# Mutating a minibinder against a DUF3297 family protein

The target is a DUF3297 family protein from *Undibacterium luofuense*.

Target sequence: MNAPTRPPIPDQLSIDPKSPHFNAAVLEHDIGIRINGKQRNDVEEFCISEGWIKVAAGRARDRYGRAMLVKIKGTVEAFYLDESAA

Starting binder sequence: SNRYFIFEIDDLTIEELERKTREFLRALPDAREFYEFFLEIEEDFDDDEQAYRIRRALEVIEEYLASQ

Predicted starting complex, target first:
């Protein structure tokens, strides 16, 4: 079996362990996200094919405990930040 | 279950955007991180429609904070 050292980054990825798009093997690595060519560090979820990111608006939660995410459309790129990881 | 309040910049009408901004502000104990986040993203998005929508949300937040 010839698996890559780092798995391919999936089309959709969430850092929330309860999301169906969570992927621990990918998230063991540092992931960079760009939208419209600008890199961000606060992305909670993205989808490349649909072209959006969901970013955390701080640490705020409403009275029901829901985190605030802002969904923003654009051209999304995802990549591993650690070039020396094997 | 619905664990997130999702604020969809590009898909809402302006009226829906303003209403959702007010809804979230009423639920927050302190809106300062929310305000600072929108100020930050305003500078990062240069599409005219997205920038306009972010500015409209900021106006609602600024009105809210001024009333505190």

Every structure and every effect on binding here is a computed prediction, with nothing measured.

## 1. F7Y+D44Y

Swapped into the starting sequence, F7Y+D44Y is predicted to impair binding. On the binder's strand, Y7 keeps the backbone hydrogen bonds to target L69 and K71 and packs against M68 as well as V70. In helix 2, D44 has a salt bridge to target R40 and a backbone hydrogen bond to K38, whereas Y44 only rests against them. Binder E40 picks up a salt bridge to R40. The cost could lie in the lost charge or in a hydroxyl near nonpolar residues, and both mutations are dropped.

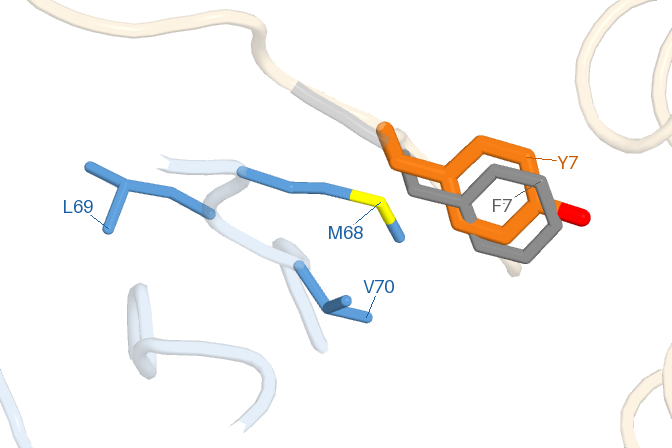
F7Y beside target M68, L69 and V70, with the old side chain gray, the new one orange and the target's residues blue. In every panel, a dashed line is a polar contact in that particular model; the description keeps to bonds found in a majority of the models.

## 2. E33K

Carrying E33K, the binder forms a predicted interaction that roughly matches that of the parent sequence. E33, in helix 2, lies against target G58 and hydrogen-bonds to the backbone of R59, while lysine finds no lasting partner. New packing of binder F24, A27 and P29 against target A57, M68 and A60, respectively, may compensate. The parent sequence stays.

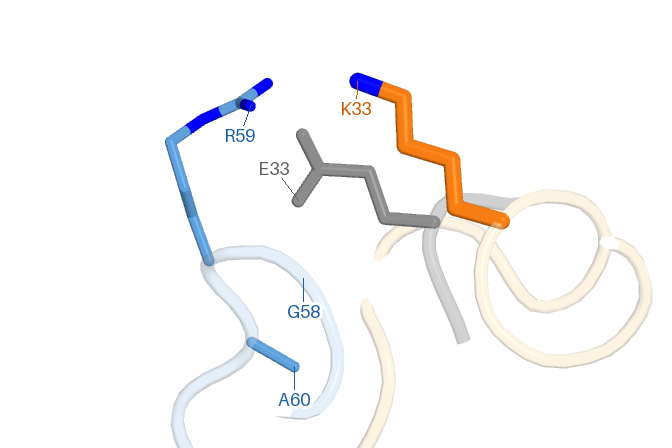
E33K with target G58, R59 and A60.

## 3. I41L

Grafting I41L onto the parent sequence improves its modelled grip on the target. From helix 2, isoleucine only grazes target R40, V70 and I72, but leucine settles against I72. The two side chains have the same volume, so moving the branch one carbon outward probably gives a better fit to this nonpolar patch. I41L is carried forward.

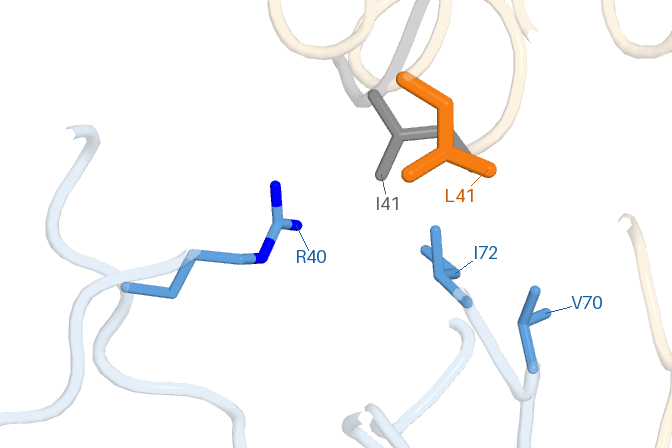
I41L with target R40, V70 and I72.

## 4. E33K+Q50M

For E33K+Q50M, the computed result is weaker binding. K33 again gives up the hydrogen bond to target R59, and M50, in helix 3, lacks the amide that bonds to the backbone of target K73. Binder I9 and D10 also lose their hydrogen bonds to the target backbone, although D10 gains a salt bridge to K73. Since E33K alone is neutral on the earlier parent sequence, Q50M is the likelier cause. Neither is kept.

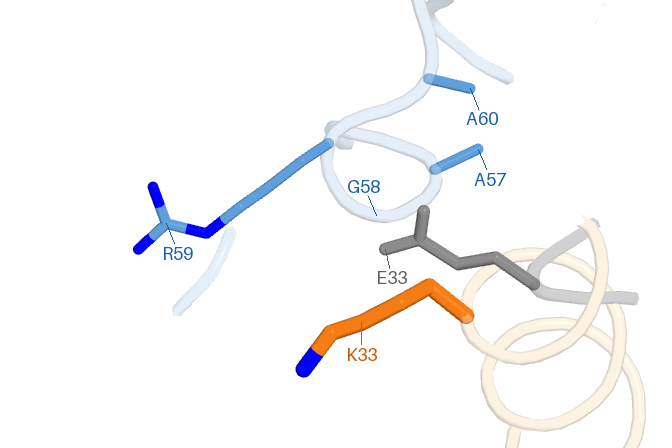
E33K with target A57, G58, R59 and A60.

## 5. E8Q+D10E

One would expect the E8Q+D10E mutant to bind far more weakly than the parent sequence. On the binder's strand, Q8 lies against target K71 just as E8 does. In the following loop, E10 still touches target K73 but no longer hydrogen-bonds to its backbone, and the bond between binder I9 and target K71 goes too. The longer side chain at position 10 may unfasten this end of the strand pairing, though E8Q could contribute. The pair is discarded.

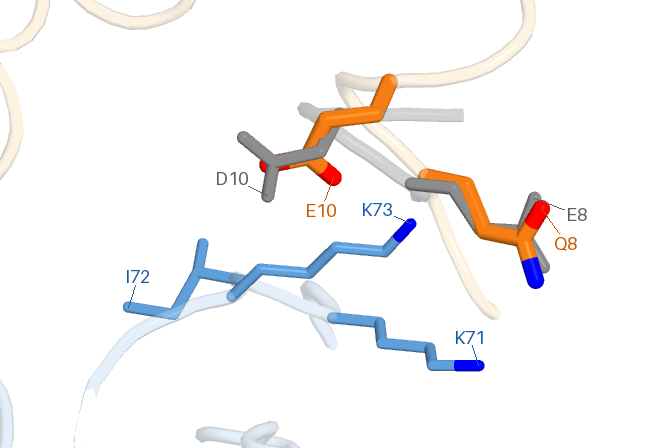
E8Q+D10E with target K71, I72 and K73.

## 6. L41W

Against the target, the L41W form is predicted to perform worse than the parent sequence. Tryptophan reaches target V70 in addition to I72, yet binder I9 loses both its packing against V70 and its backbone bond to K71. The large ring seems to make its extra contact at a neighbour's expense, so L41 stays.

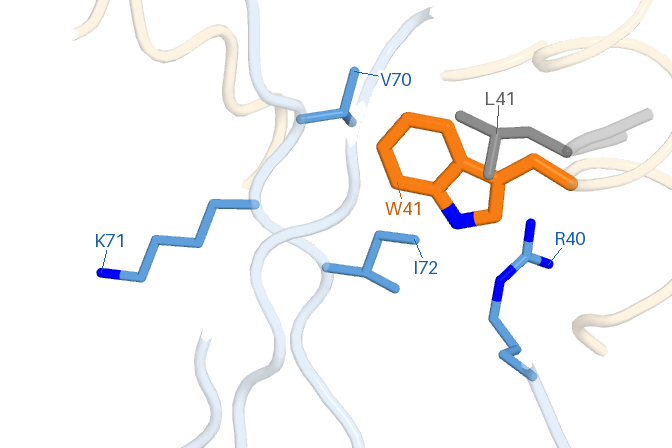
L41W with target R40, V70, K71 and I72.

## 7. F38M

Swapped into the parent sequence, F38M does not appreciably alter predicted binding. F38, in helix 2, only brushes target V70, and methionine makes no persistent contact. Nearby, target I72 exchanges binder L41 for I9 and Q50 as packing partners. Position 38 appears peripheral enough to accept another nonpolar residue, but the mutation is not adopted.

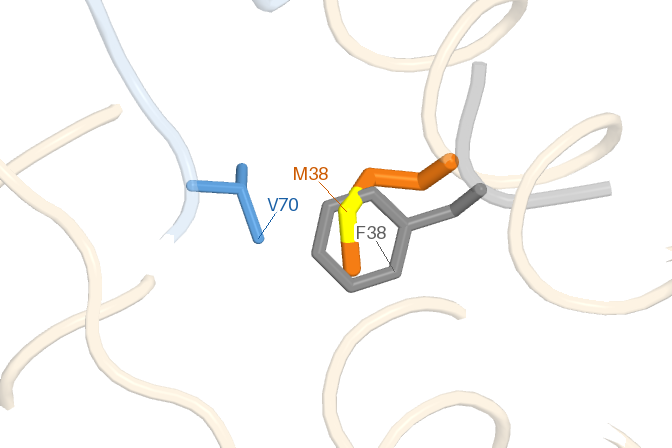
F38M with target V70.

## 8. I9F

With I9F, the modelled interaction is weaker than that of the parent sequence. Just past the binder's strand, I9 packs against target V70 and pairs its backbone with K71. Phenylalanine covers both V70 and I72 but loses the backbone hydrogen bond. Making room for the ring probably pulls the main chain out of position, and I9 is retained.

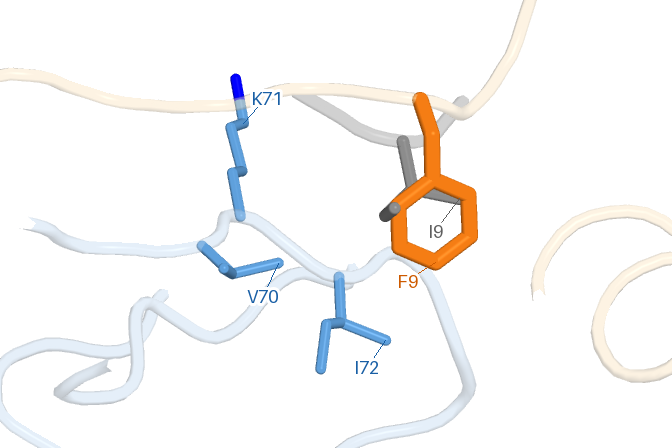
I9F with target V70, K71 and I72.

## 9. I9E

Grafting I9E onto the parent sequence greatly loosens its predicted grip. Glutamate keeps neither the packing against target V70 nor the backbone bond to K71, and at the far end of the strand binder Y4 lets go of target D16 and A67. A carboxylate is costly to bury against valine, which may explain why the disturbance spreads so far. The mutation is dropped.

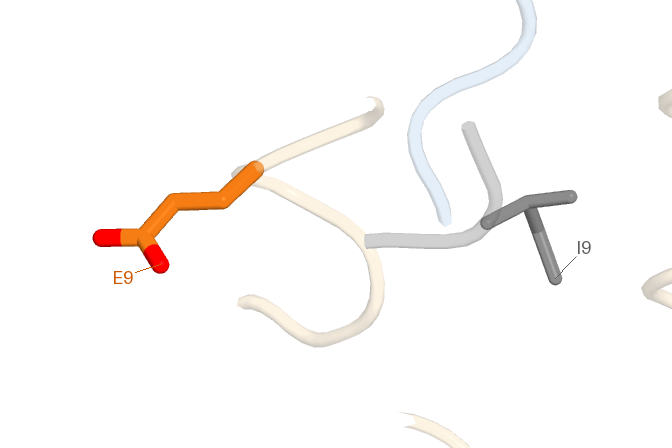
I9E, with the old binder laid onto the new pose and no target residue close enough to draw.

## 10. F7L

The computation gives tighter binding for F7L. Like phenylalanine, leucine bonds through its backbone to target L69 and K71 and packs against V70, so its own contacts do not explain the gain. Around it, binder I9, F24 and A27 now reach target I72, L69 and M68, respectively, while binder F37 and L41 lose some packing. A smaller side chain may let the surfaces settle together differently. F7L joins I41L in the parent sequence.

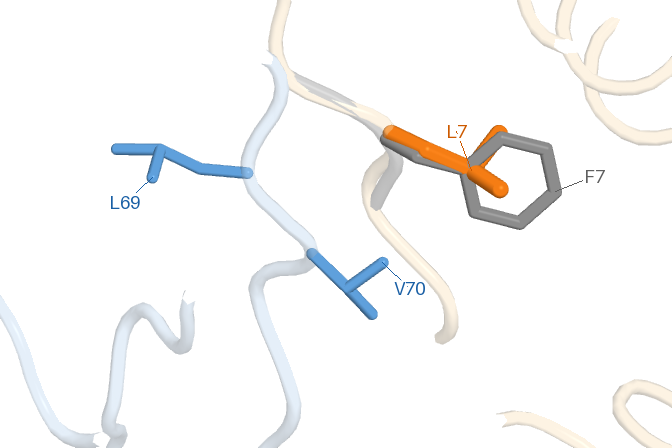
F7L with target L69 and V70.

## 11. R3E+E8D

The R3E+E8D mutant would be expected to bind about as tightly as the parent sequence. Just before the strand, binder R3 has a salt bridge to target D16 and a backbone bond to A67, but also sits near the positive charge of K18. E3 merely skims target R66 and A67, while D8 keeps the contact with target K71. Relief from repulsion may offset the lost bonds. Neither mutation is carried forward.

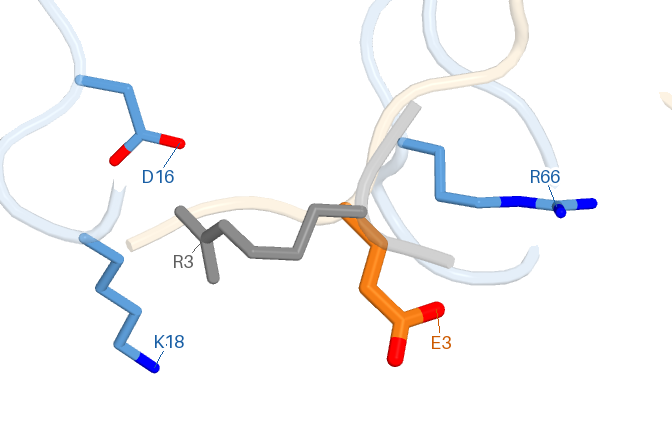
R3E with target D16, K18 and R66.

## 12. F5L+F24I

In the prediction, the F5L+F24I form performs better against the target than the parent sequence. On the strand, L5 preserves the backbone bonds to target A67 and L69 and adds packing against D62, R66 and M68. In helix 1, I24 stays on target M68 but leaves L69. Binder E33 also gains hydrogen bonds to the backbone of target R59 and A60. Smaller aliphatic side chains may fit around M68 better than the rings, though neither mutation can be credited alone. Both are kept.

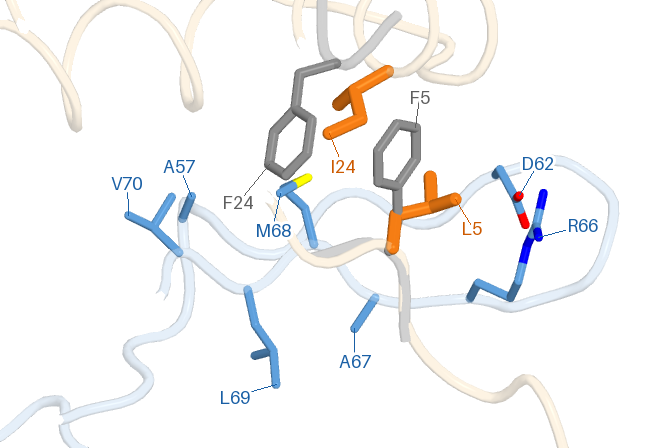
F5L+F24I with target A57, D62 and R66 through V70.

## 13. L7A

Introduced into the parent sequence, L7A severely impairs predicted binding. L7 sits within the strand pairing, bonded to target L69 and K71. The alanine mutant cannot be placed reliably on the target, so its contacts cannot be read. Alanine can make the same backbone bonds, which suggests that nonpolar bulk is needed here to support the strand or the binder's fold. L7 stays.

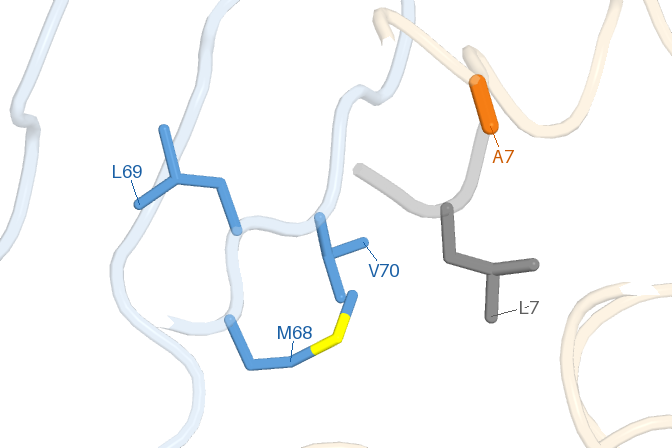
L7A laid onto the earlier design's pose, with target M68, L69 and V70.

## 14. D11Q+Q50R

Carrying D11Q+Q50R, the binder forms a far weaker modelled interaction than the parent sequence does. Loop residue D11 has a salt bridge to target K73, while binder Q50 bonds to that lysine's backbone and packs against I72. Neither replacement holds on to the target, and the binder shifts. Removing an acid and adding a positive charge near a lysine plausibly undoes this anchor, although the two effects cannot be separated. Both mutations are discarded.

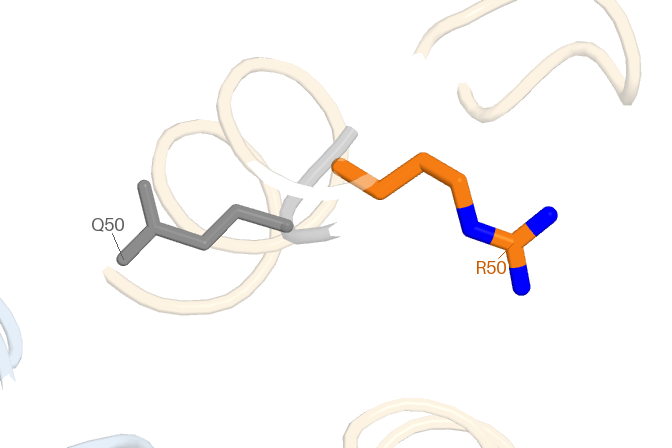
Q50R, with the old binder laid onto the new pose and no target residue near enough to show.

## 15. D30N

Grafting D30N onto the parent sequence leaves its computed grip essentially unchanged. D30, in the loop before helix 2, has only a glancing contact with target A60, and asparagine has none that lasts. Binder E33 gains a salt bridge to target R59, to no evident benefit. The charge at position 30 seems to matter little, and the parent sequence stands.

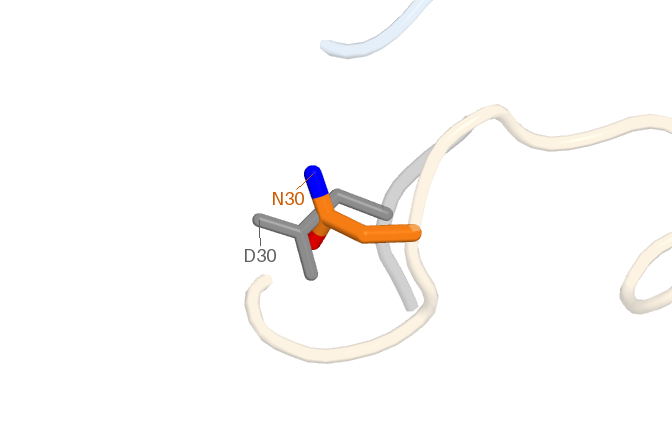
D30N, with no target residue close enough to draw.

## 16. I6W

One would expect I6W to bind more weakly than the parent sequence. On the strand, I6 lightly touches target K54, L69 and K71. Tryptophan packs against target M68 and forms a backbone bond with L69, but binder R3 loses its bond to target A67, and binder Y4 loses its hydrogen bond to D16 and its packing against A67. The bulky ring may disturb the alignment of the strands. The mutation is not kept.

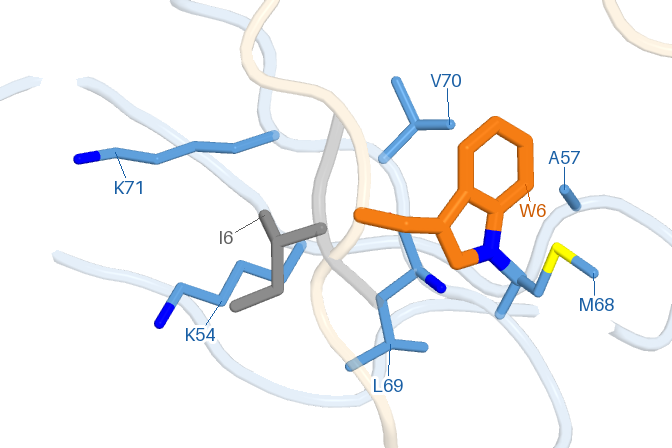
I6W with target K54, A57 and M68 through K71.

## The resulting design and what the target wants

The best design carries F5L+F7L+F24I+I41L. It is predicted to bind far better than the starting sequence, and its interface is modelled with confidence.

Final binder sequence: SNRYLILEIDDLTIEELERKTREILRALPDAREFYEFFLELEEDFDDDEQAYRIRRALEVIEEYLASQ

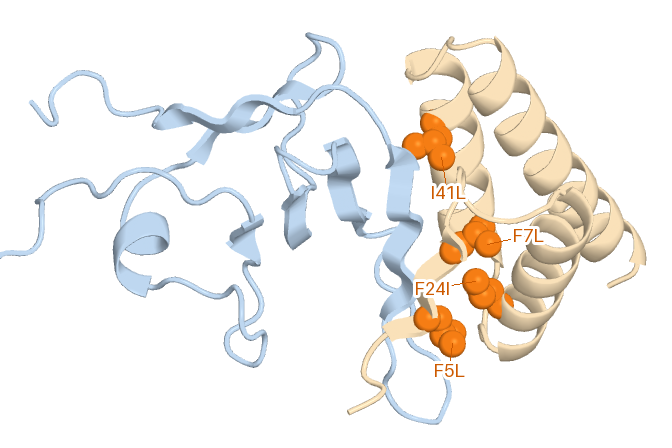
The final complex, with the target pale blue, the binder pale orange and the side chains that differ from the start as orange spheres.

The predictions favor a binder that pairs its backbone with target A67, L69 and K71 through positions 3, 5, 7 and 9. Every mutant seen to lose the bond between binder position 9 and target K71 fares worse.

Around target M68, V70 and I72, they favor medium-sized aliphatic side chains: leucine at 7 and 41, isoleucine at 9, and L5 together with I24. Aromatic residues remain alongside, with binder F34 on target A57 and M68, F37 on V55 through A57 and V70, and F45 on I35 and I72, though no mutant tests them.

Polar contacts fasten the ends. The predictions favor keeping the short acids D10 and D11 and the amide of Q50 around target K73, with the caveat that each is changed only in a double mutant. Binder Y4 and D44 also retain their bonds to target D16 and R40, while positions 3, 30, 33 and 38 tolerate the replacements tried.

The changes to avoid, by these predictions, are large rings at 6, 9 or 41, an acid at 9, a side chain as small as alanine at 7, and extra packing that comes at the cost of the strand pairing.